# A nanobody against a MliC family protein

The nanobody covers a patch of short strands and loops on a MliC family protein from Phenylobacterium sp. The patch takes in a segment near the N-terminus, a tyrosine-bearing strand, a serine- and glycine-rich loop, and a loop carrying a phenylalanine. Structures and effects on binding all come from computational prediction, and nothing here is measured.

Target: MLNPHQPAAVLHCDNGETVEASYADDIAIVRYKNRRHVMRSVISGSGARYVGEGMQWWTKGFDRGTIAPILPGEDVASAEPVTCRAGPPPP

Starting nanobody: EVQLVESGGGLVQPGGSLRLSCAASGRTSSILMMGWFRQAPGQEREFVALIMWSSGNTDYSDSAKGRFTISRDNAKNTVYLQMNSLKPEDTGVYFCAARTIVELNKLYWGQGTQVTVSS

Numbering is sequential along each chain, without any antibody scheme. Each variant is built on and compared with the template, the best design so far.

## Around the target's F62

The first edit is M34I, in CDR1, where the methionine only grazes the target's F62. Predicted binding improves, and the variant becomes the template. Isoleucine is just as distant from F62, but the binder's I101 now packs on the target's Y23. The benefit may be indirect, with the branched residue steadying the loops.

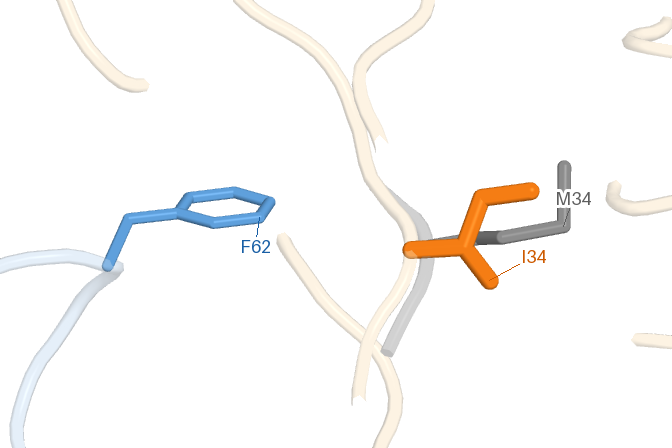
M34I near the target's F62, with the old side chain gray, the new one orange and target residues blue. These views use one predicted model apiece and draw its polar contacts as dashes; the discussion ignores those that don't recur across predictions.

Next come M33K in CDR1 and N57Q in CDR2. M33 packs on F62, while N57 skims the target between S41 and A48. The sequence containing both is predicted to bind more tightly, and both are carried forward. K33 still lies against F62 and adds a hydrogen bond to the target's G61 backbone, as suits a greasy stem with a polar tip. Q57 reaches the target's S44, and the binder's R99 packs on F62, though its D59 loses a salt bridge to the target's K60. Either edit could be responsible.

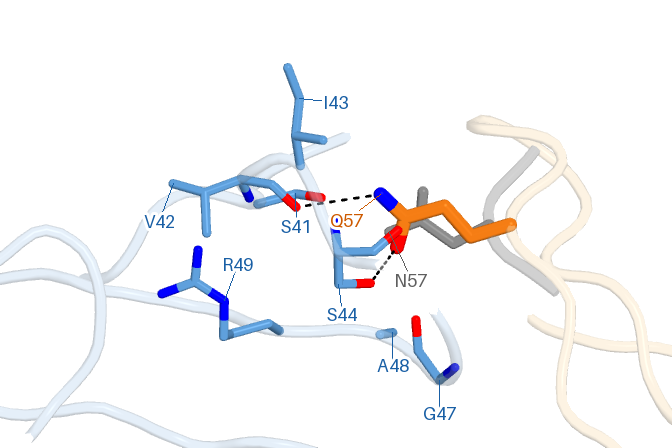
N57Q beside the target's S41 to S44 and G47 to R49.

## CDR2 and CDR3 across the patch

D59I comes with L104N. In CDR2, D59 packs on the target's G47 and hydrogen-bonds to the G61 backbone; in CDR3, L104 rests on the target's A8, A9, S22 and Y23. The binder ends up binding far worse in the prediction, with no reliable placement. Swapping polar and greasy character at both sites could spoil either one.

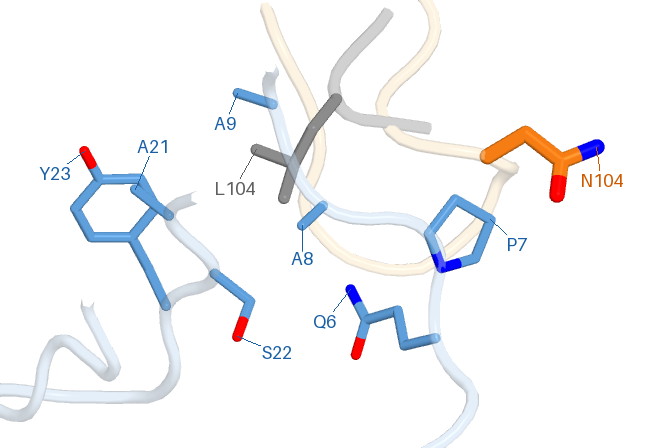
L104N laid onto the template's pose, near the target's Q6 to A9 and A21 to Y23.

G35Y and T58L alter a CDR1 glycine at the fringe of F62 and a CDR2 threonine whose backbone pairs with the target's G47. Predicted binding worsens sharply, and the complex is too uncertain to read. Tyrosine may not fit where glycine sits, or leucine may disturb the backbone pairing.

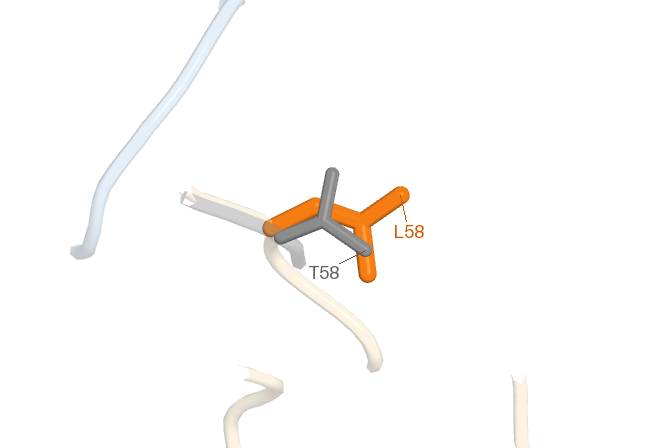
T58L laid onto the template's pose, with no target residue near enough to draw.

I101Q and L104V both change CDR3 residues that touch Y23. This sequence is predicted to bind much more loosely. Q101 hydrogen-bonds to the Y23 backbone, and V104 lies on the target's P7 and A9. Neither now packs on the tyrosine, a plausible cost, though the edits cannot be separated.

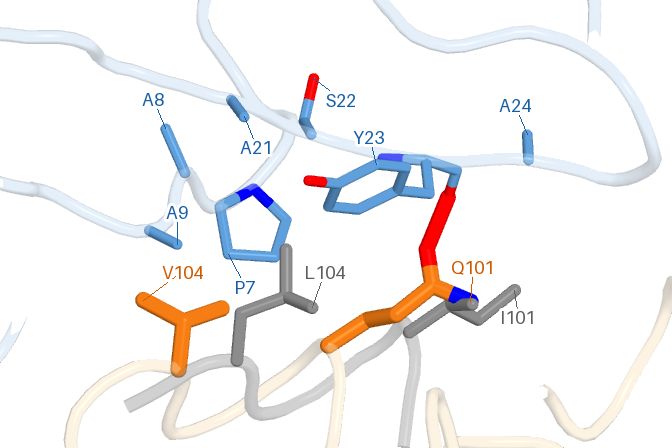
L104V and I101Q against the target's P7 to A9 and A21 to A24.

With D59Y alone, replacing the aspartate that bridges G47 and G61, the binder ends up far worse in predicted binding. No dependable pose emerges. An aromatic ring is probably too large for a site so close to the target's backbone.

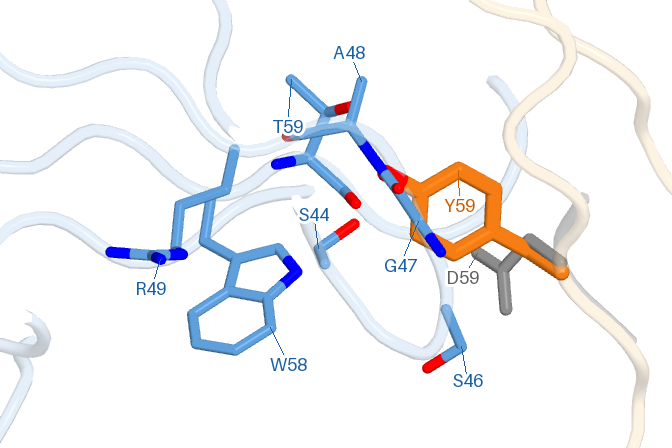
D59Y laid onto the template's pose, near the target's S44, S46 to R49, W58 and T59.

L50F and T58A change the CDR2 leucine lying on G61 and F62 and the threonine paired with G47. Modelled binding falls steeply, leaving no trustworthy pose. Phenylalanine might crowd F62, or the strand might depend on threonine's branched shape.

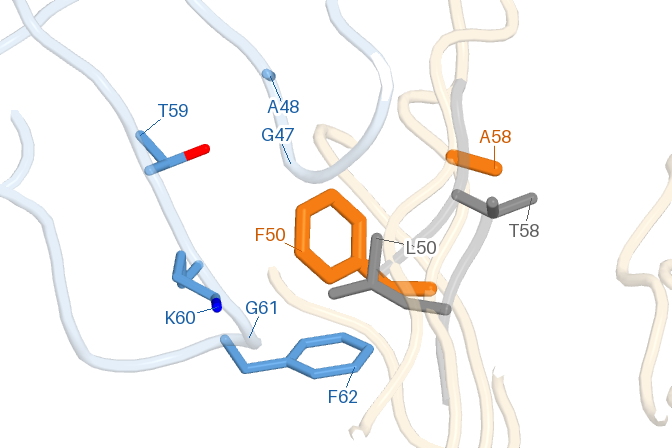
L50F and T58A with the target's G47, A48 and T59 to F62.

## The target's N-terminal segment and Y23

L104E puts a charge in place of the leucine on A8, A9, S22 and Y23. The variant is expected to bind much more loosely. Glutamate finds no stable partner and the binder shifts, losing the grip of I101 on Y23 and of R99 on F62. This largely nonpolar surface seems to offer a carboxylate nothing in exchange for its water.

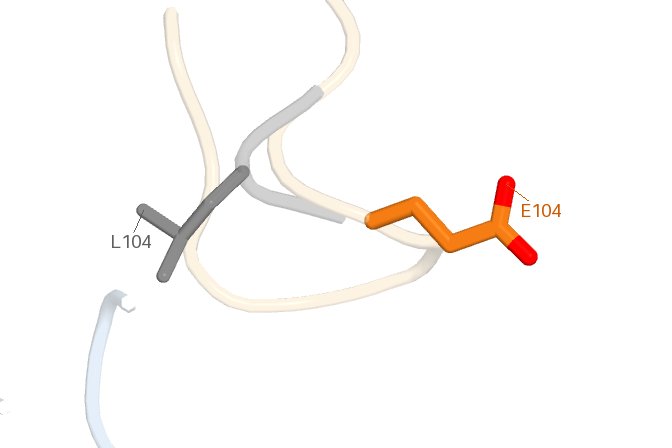
L104E with the template laid onto the new pose and no target residue near enough to draw.

As for L104G, which removes that same side chain altogether, the binder ends up binding far worse in the model. Glycine makes no lasting contact, and I101 again leaves Y23. Lost packing and a floppier CDR3 are both likely causes.

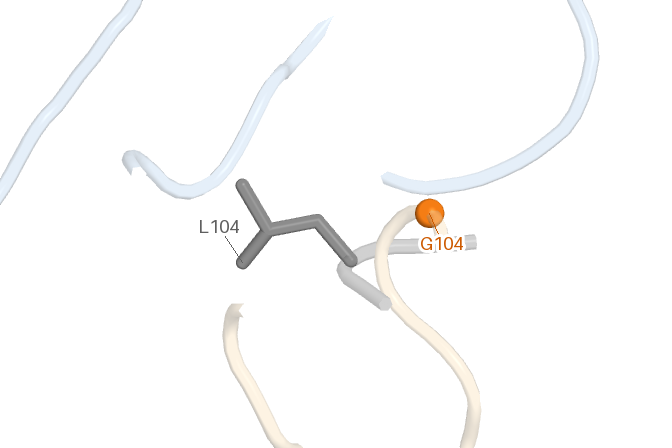
L104G with the template laid onto the new pose and no target residue near enough to draw.

L32M changes the CDR1 leucine that packs on Y23. Predicted binding worsens greatly. Methionine keeps Y23 and reaches A9, but I101 loses Y23, L104 loses S22, and Q57 lets go of S44. The longer chain appears to unsettle its neighbours.

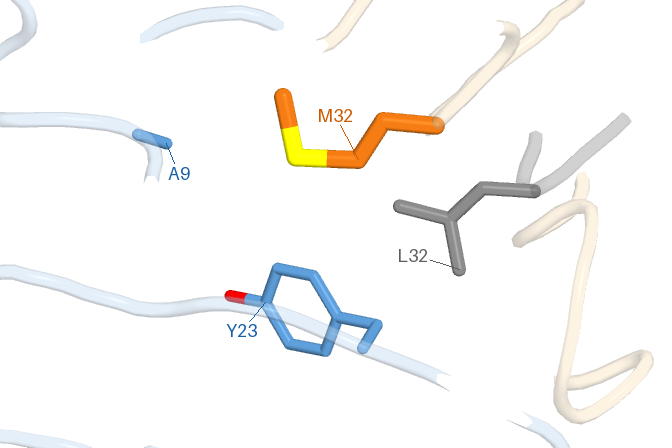
L32M beside the target's A9 and Y23.

## The flanks of F62 and G61

G35R and L107F replace the glycine bordering F62 and a CDR3 leucine packed against it. The sequence is predicted to bind far more loosely, and its position on the target is unresolved. Both edits add bulk around the same ring, so crowding is a reasonable guess.

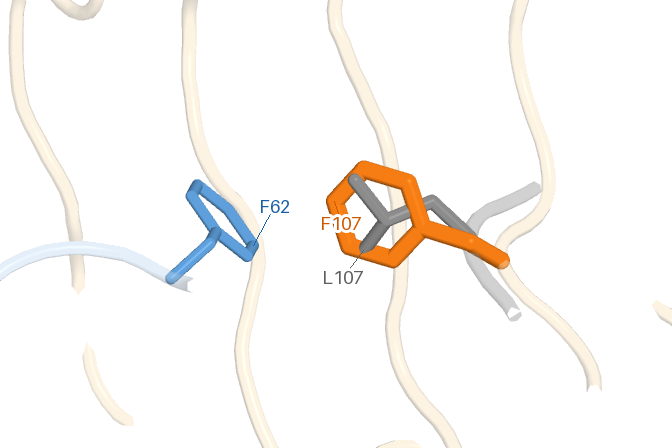
L107F laid onto the template's pose, next to the target's F62.

D59N keeps the size of the aspartate touching G47 and G61 but removes its charge. The binder ends up with worse predicted binding. Asparagine retains both contacts, adds a hydrogen bond to the target's S46 and packs on K60, so the contacts do not explain the loss. Perhaps the charge matters near K60, while the similar shape makes this milder than tyrosine.

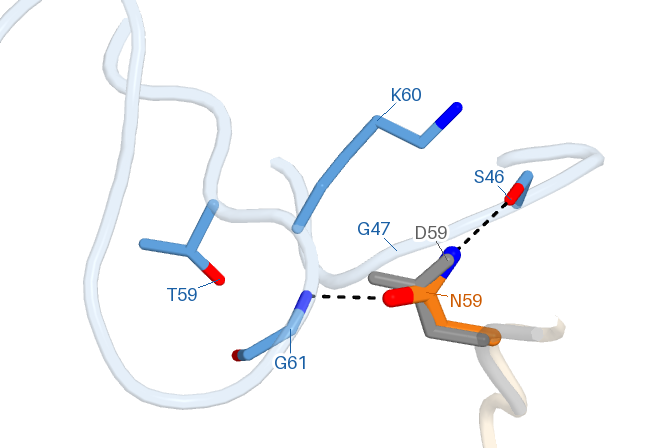
D59N among the target's S46, G47 and T59 to G61.

## Between A8 and Y23

L104F enlarges the leucine spanning A8, A9, S22 and Y23. Computed binding worsens markedly. Phenylalanine packs on P7, A8, A9 and Y23, so lack of contact is not the explanation. The site may be sensitive to shape as well as greasiness.

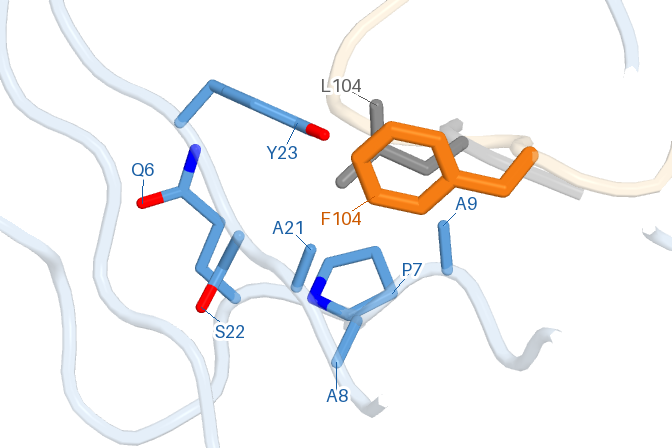
L104F against the target's Q6 to A9 and A21 to Y23.

R99Y and L104Q replace that leucine and the CDR3 arginine that both packs on F62 and hydrogen-bonds to its backbone. This sequence is predicted to bind much less tightly. Y99 keeps the packing without the hydrogen bond, Q104 packs on A8 and bonds to its backbone, and the binder shifts, taking I101 off Y23. Either substitution could loosen CDR3.

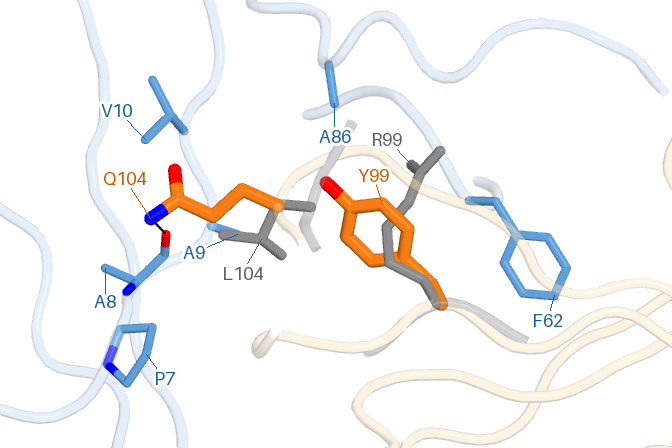
L104Q and R99Y, with the template laid onto the new pose, near the target's P7 to V10, F62 and A86.

As for L32W, another change to the leucine on Y23, the binder ends up binding worse in the prediction. Tryptophan stays on Y23 and hydrogen-bonds to the target's Y50, yet I101 loses the tyrosine, as it does with methionine. The new bond may only partly offset that displacement.

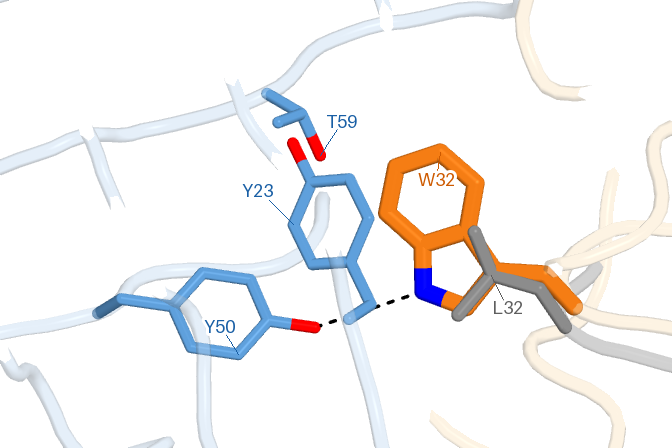
L32W with the target's Y23, Y50 and T59.

## The rim of the interface

A98V changes a CDR3 alanine only just within reach of F62. Predicted binding holds, and the template stays. Valine is equally peripheral, which probably explains the tolerance. Elsewhere D59 packs on K60 and the binder's N105 hydrogen-bonds to the target's V10 backbone, without evident benefit.

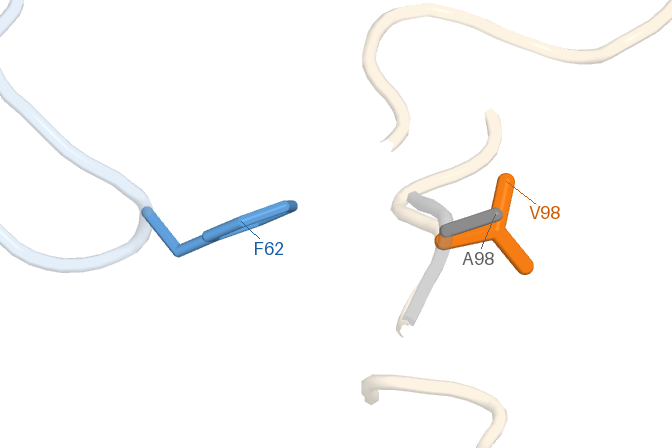
A98V near the target's F62.

Q57T shortens the glutamine that hydrogen-bonds to S44. The sequence is predicted to bind about as tightly as before, and the edit is not kept. Threonine merely brushes S44, S46 and G47, suggesting that the lost bond is worth little.

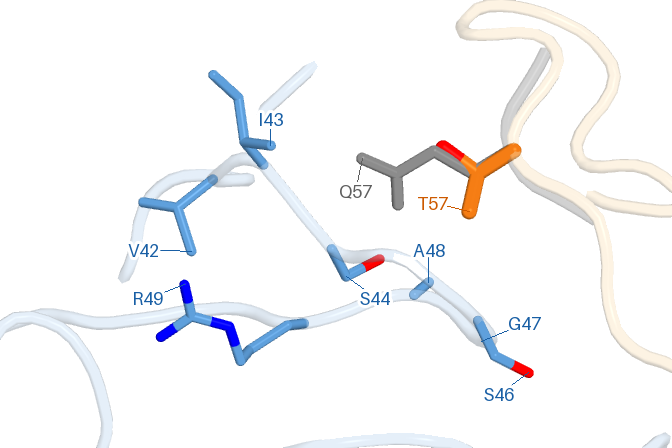
Q57T beside the target's V42 to S44 and S46 to R49.

L104P puts proline in place of the leucine on A8, A9, S22 and Y23. The binder ends up binding better in the prediction, and this becomes the template. Proline packs on P7, A8 and A9, giving up S22 and Y23. The D59–K60 and N105–V10 contacts appear again, but A98V gains those without improving. More likely, the compact ring fits the shallow surface while stiffening CDR3, a combination the other replacements lack.

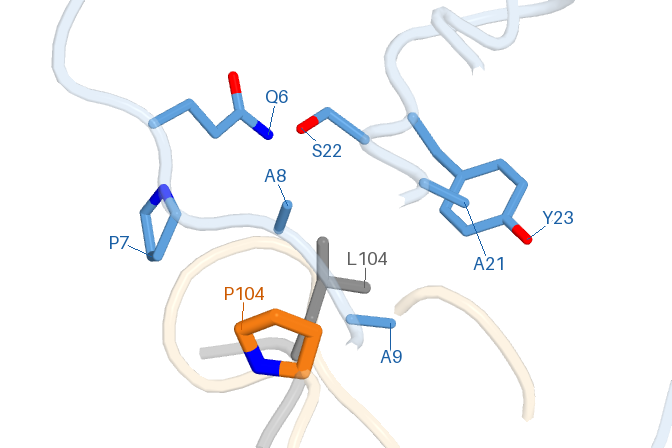
L104P against the target's Q6 to A9 and A21 to Y23.

## The whole interface

The best design carries M33K, M34I, N57Q and L104P. It is predicted to bind far better than the start, with a confidently modelled interface.

Final nanobody: EVQLVESGGGLVQPGGSLRLSCAASGRTSSILKIGWFRQAPGQEREFVALIMWSSGQTDYSDSAKGRFTISRDNAKNTVYLQMNSLKPEDTGVYFCAARTIVEPNKLYWGQGTQVTVSS

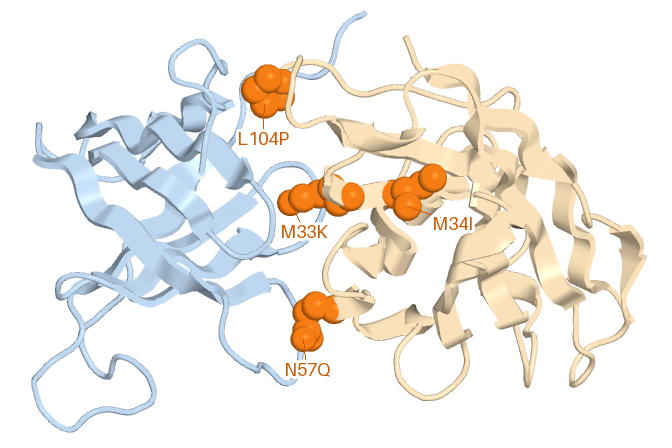
The final complex, with the target pale blue, the binder pale orange and side chains that differ from the start as orange spheres.

The predictions favor enclosing the target's F62 with the binder's F37, F47, L50 and L107 and the stems of K33 and R99, whose polar tips bond to the G61 and F62 backbone. Variants adding bulk at binder positions 35, 50 or 107 fare badly, though each carries a second edit. Isoleucine is preferred to methionine at 34.

Along the target's G47 and G61, they favor the backbone pairing of T58 and an aspartate at 59, where even asparagine falls short. Position 57 accepts glutamine or threonine, and 98 alanine or valine.

On the target's Y23, the favored pair is L32 and I101, and larger residues at 32 are best avoided. Against P7 to A9, position 104 does best with proline, followed by leucine, and poorly with glutamate, glycine or phenylalanine. Throughout, the predictions favor a close fit that preserves neighbouring contacts over extra reach or an added hydrogen bond.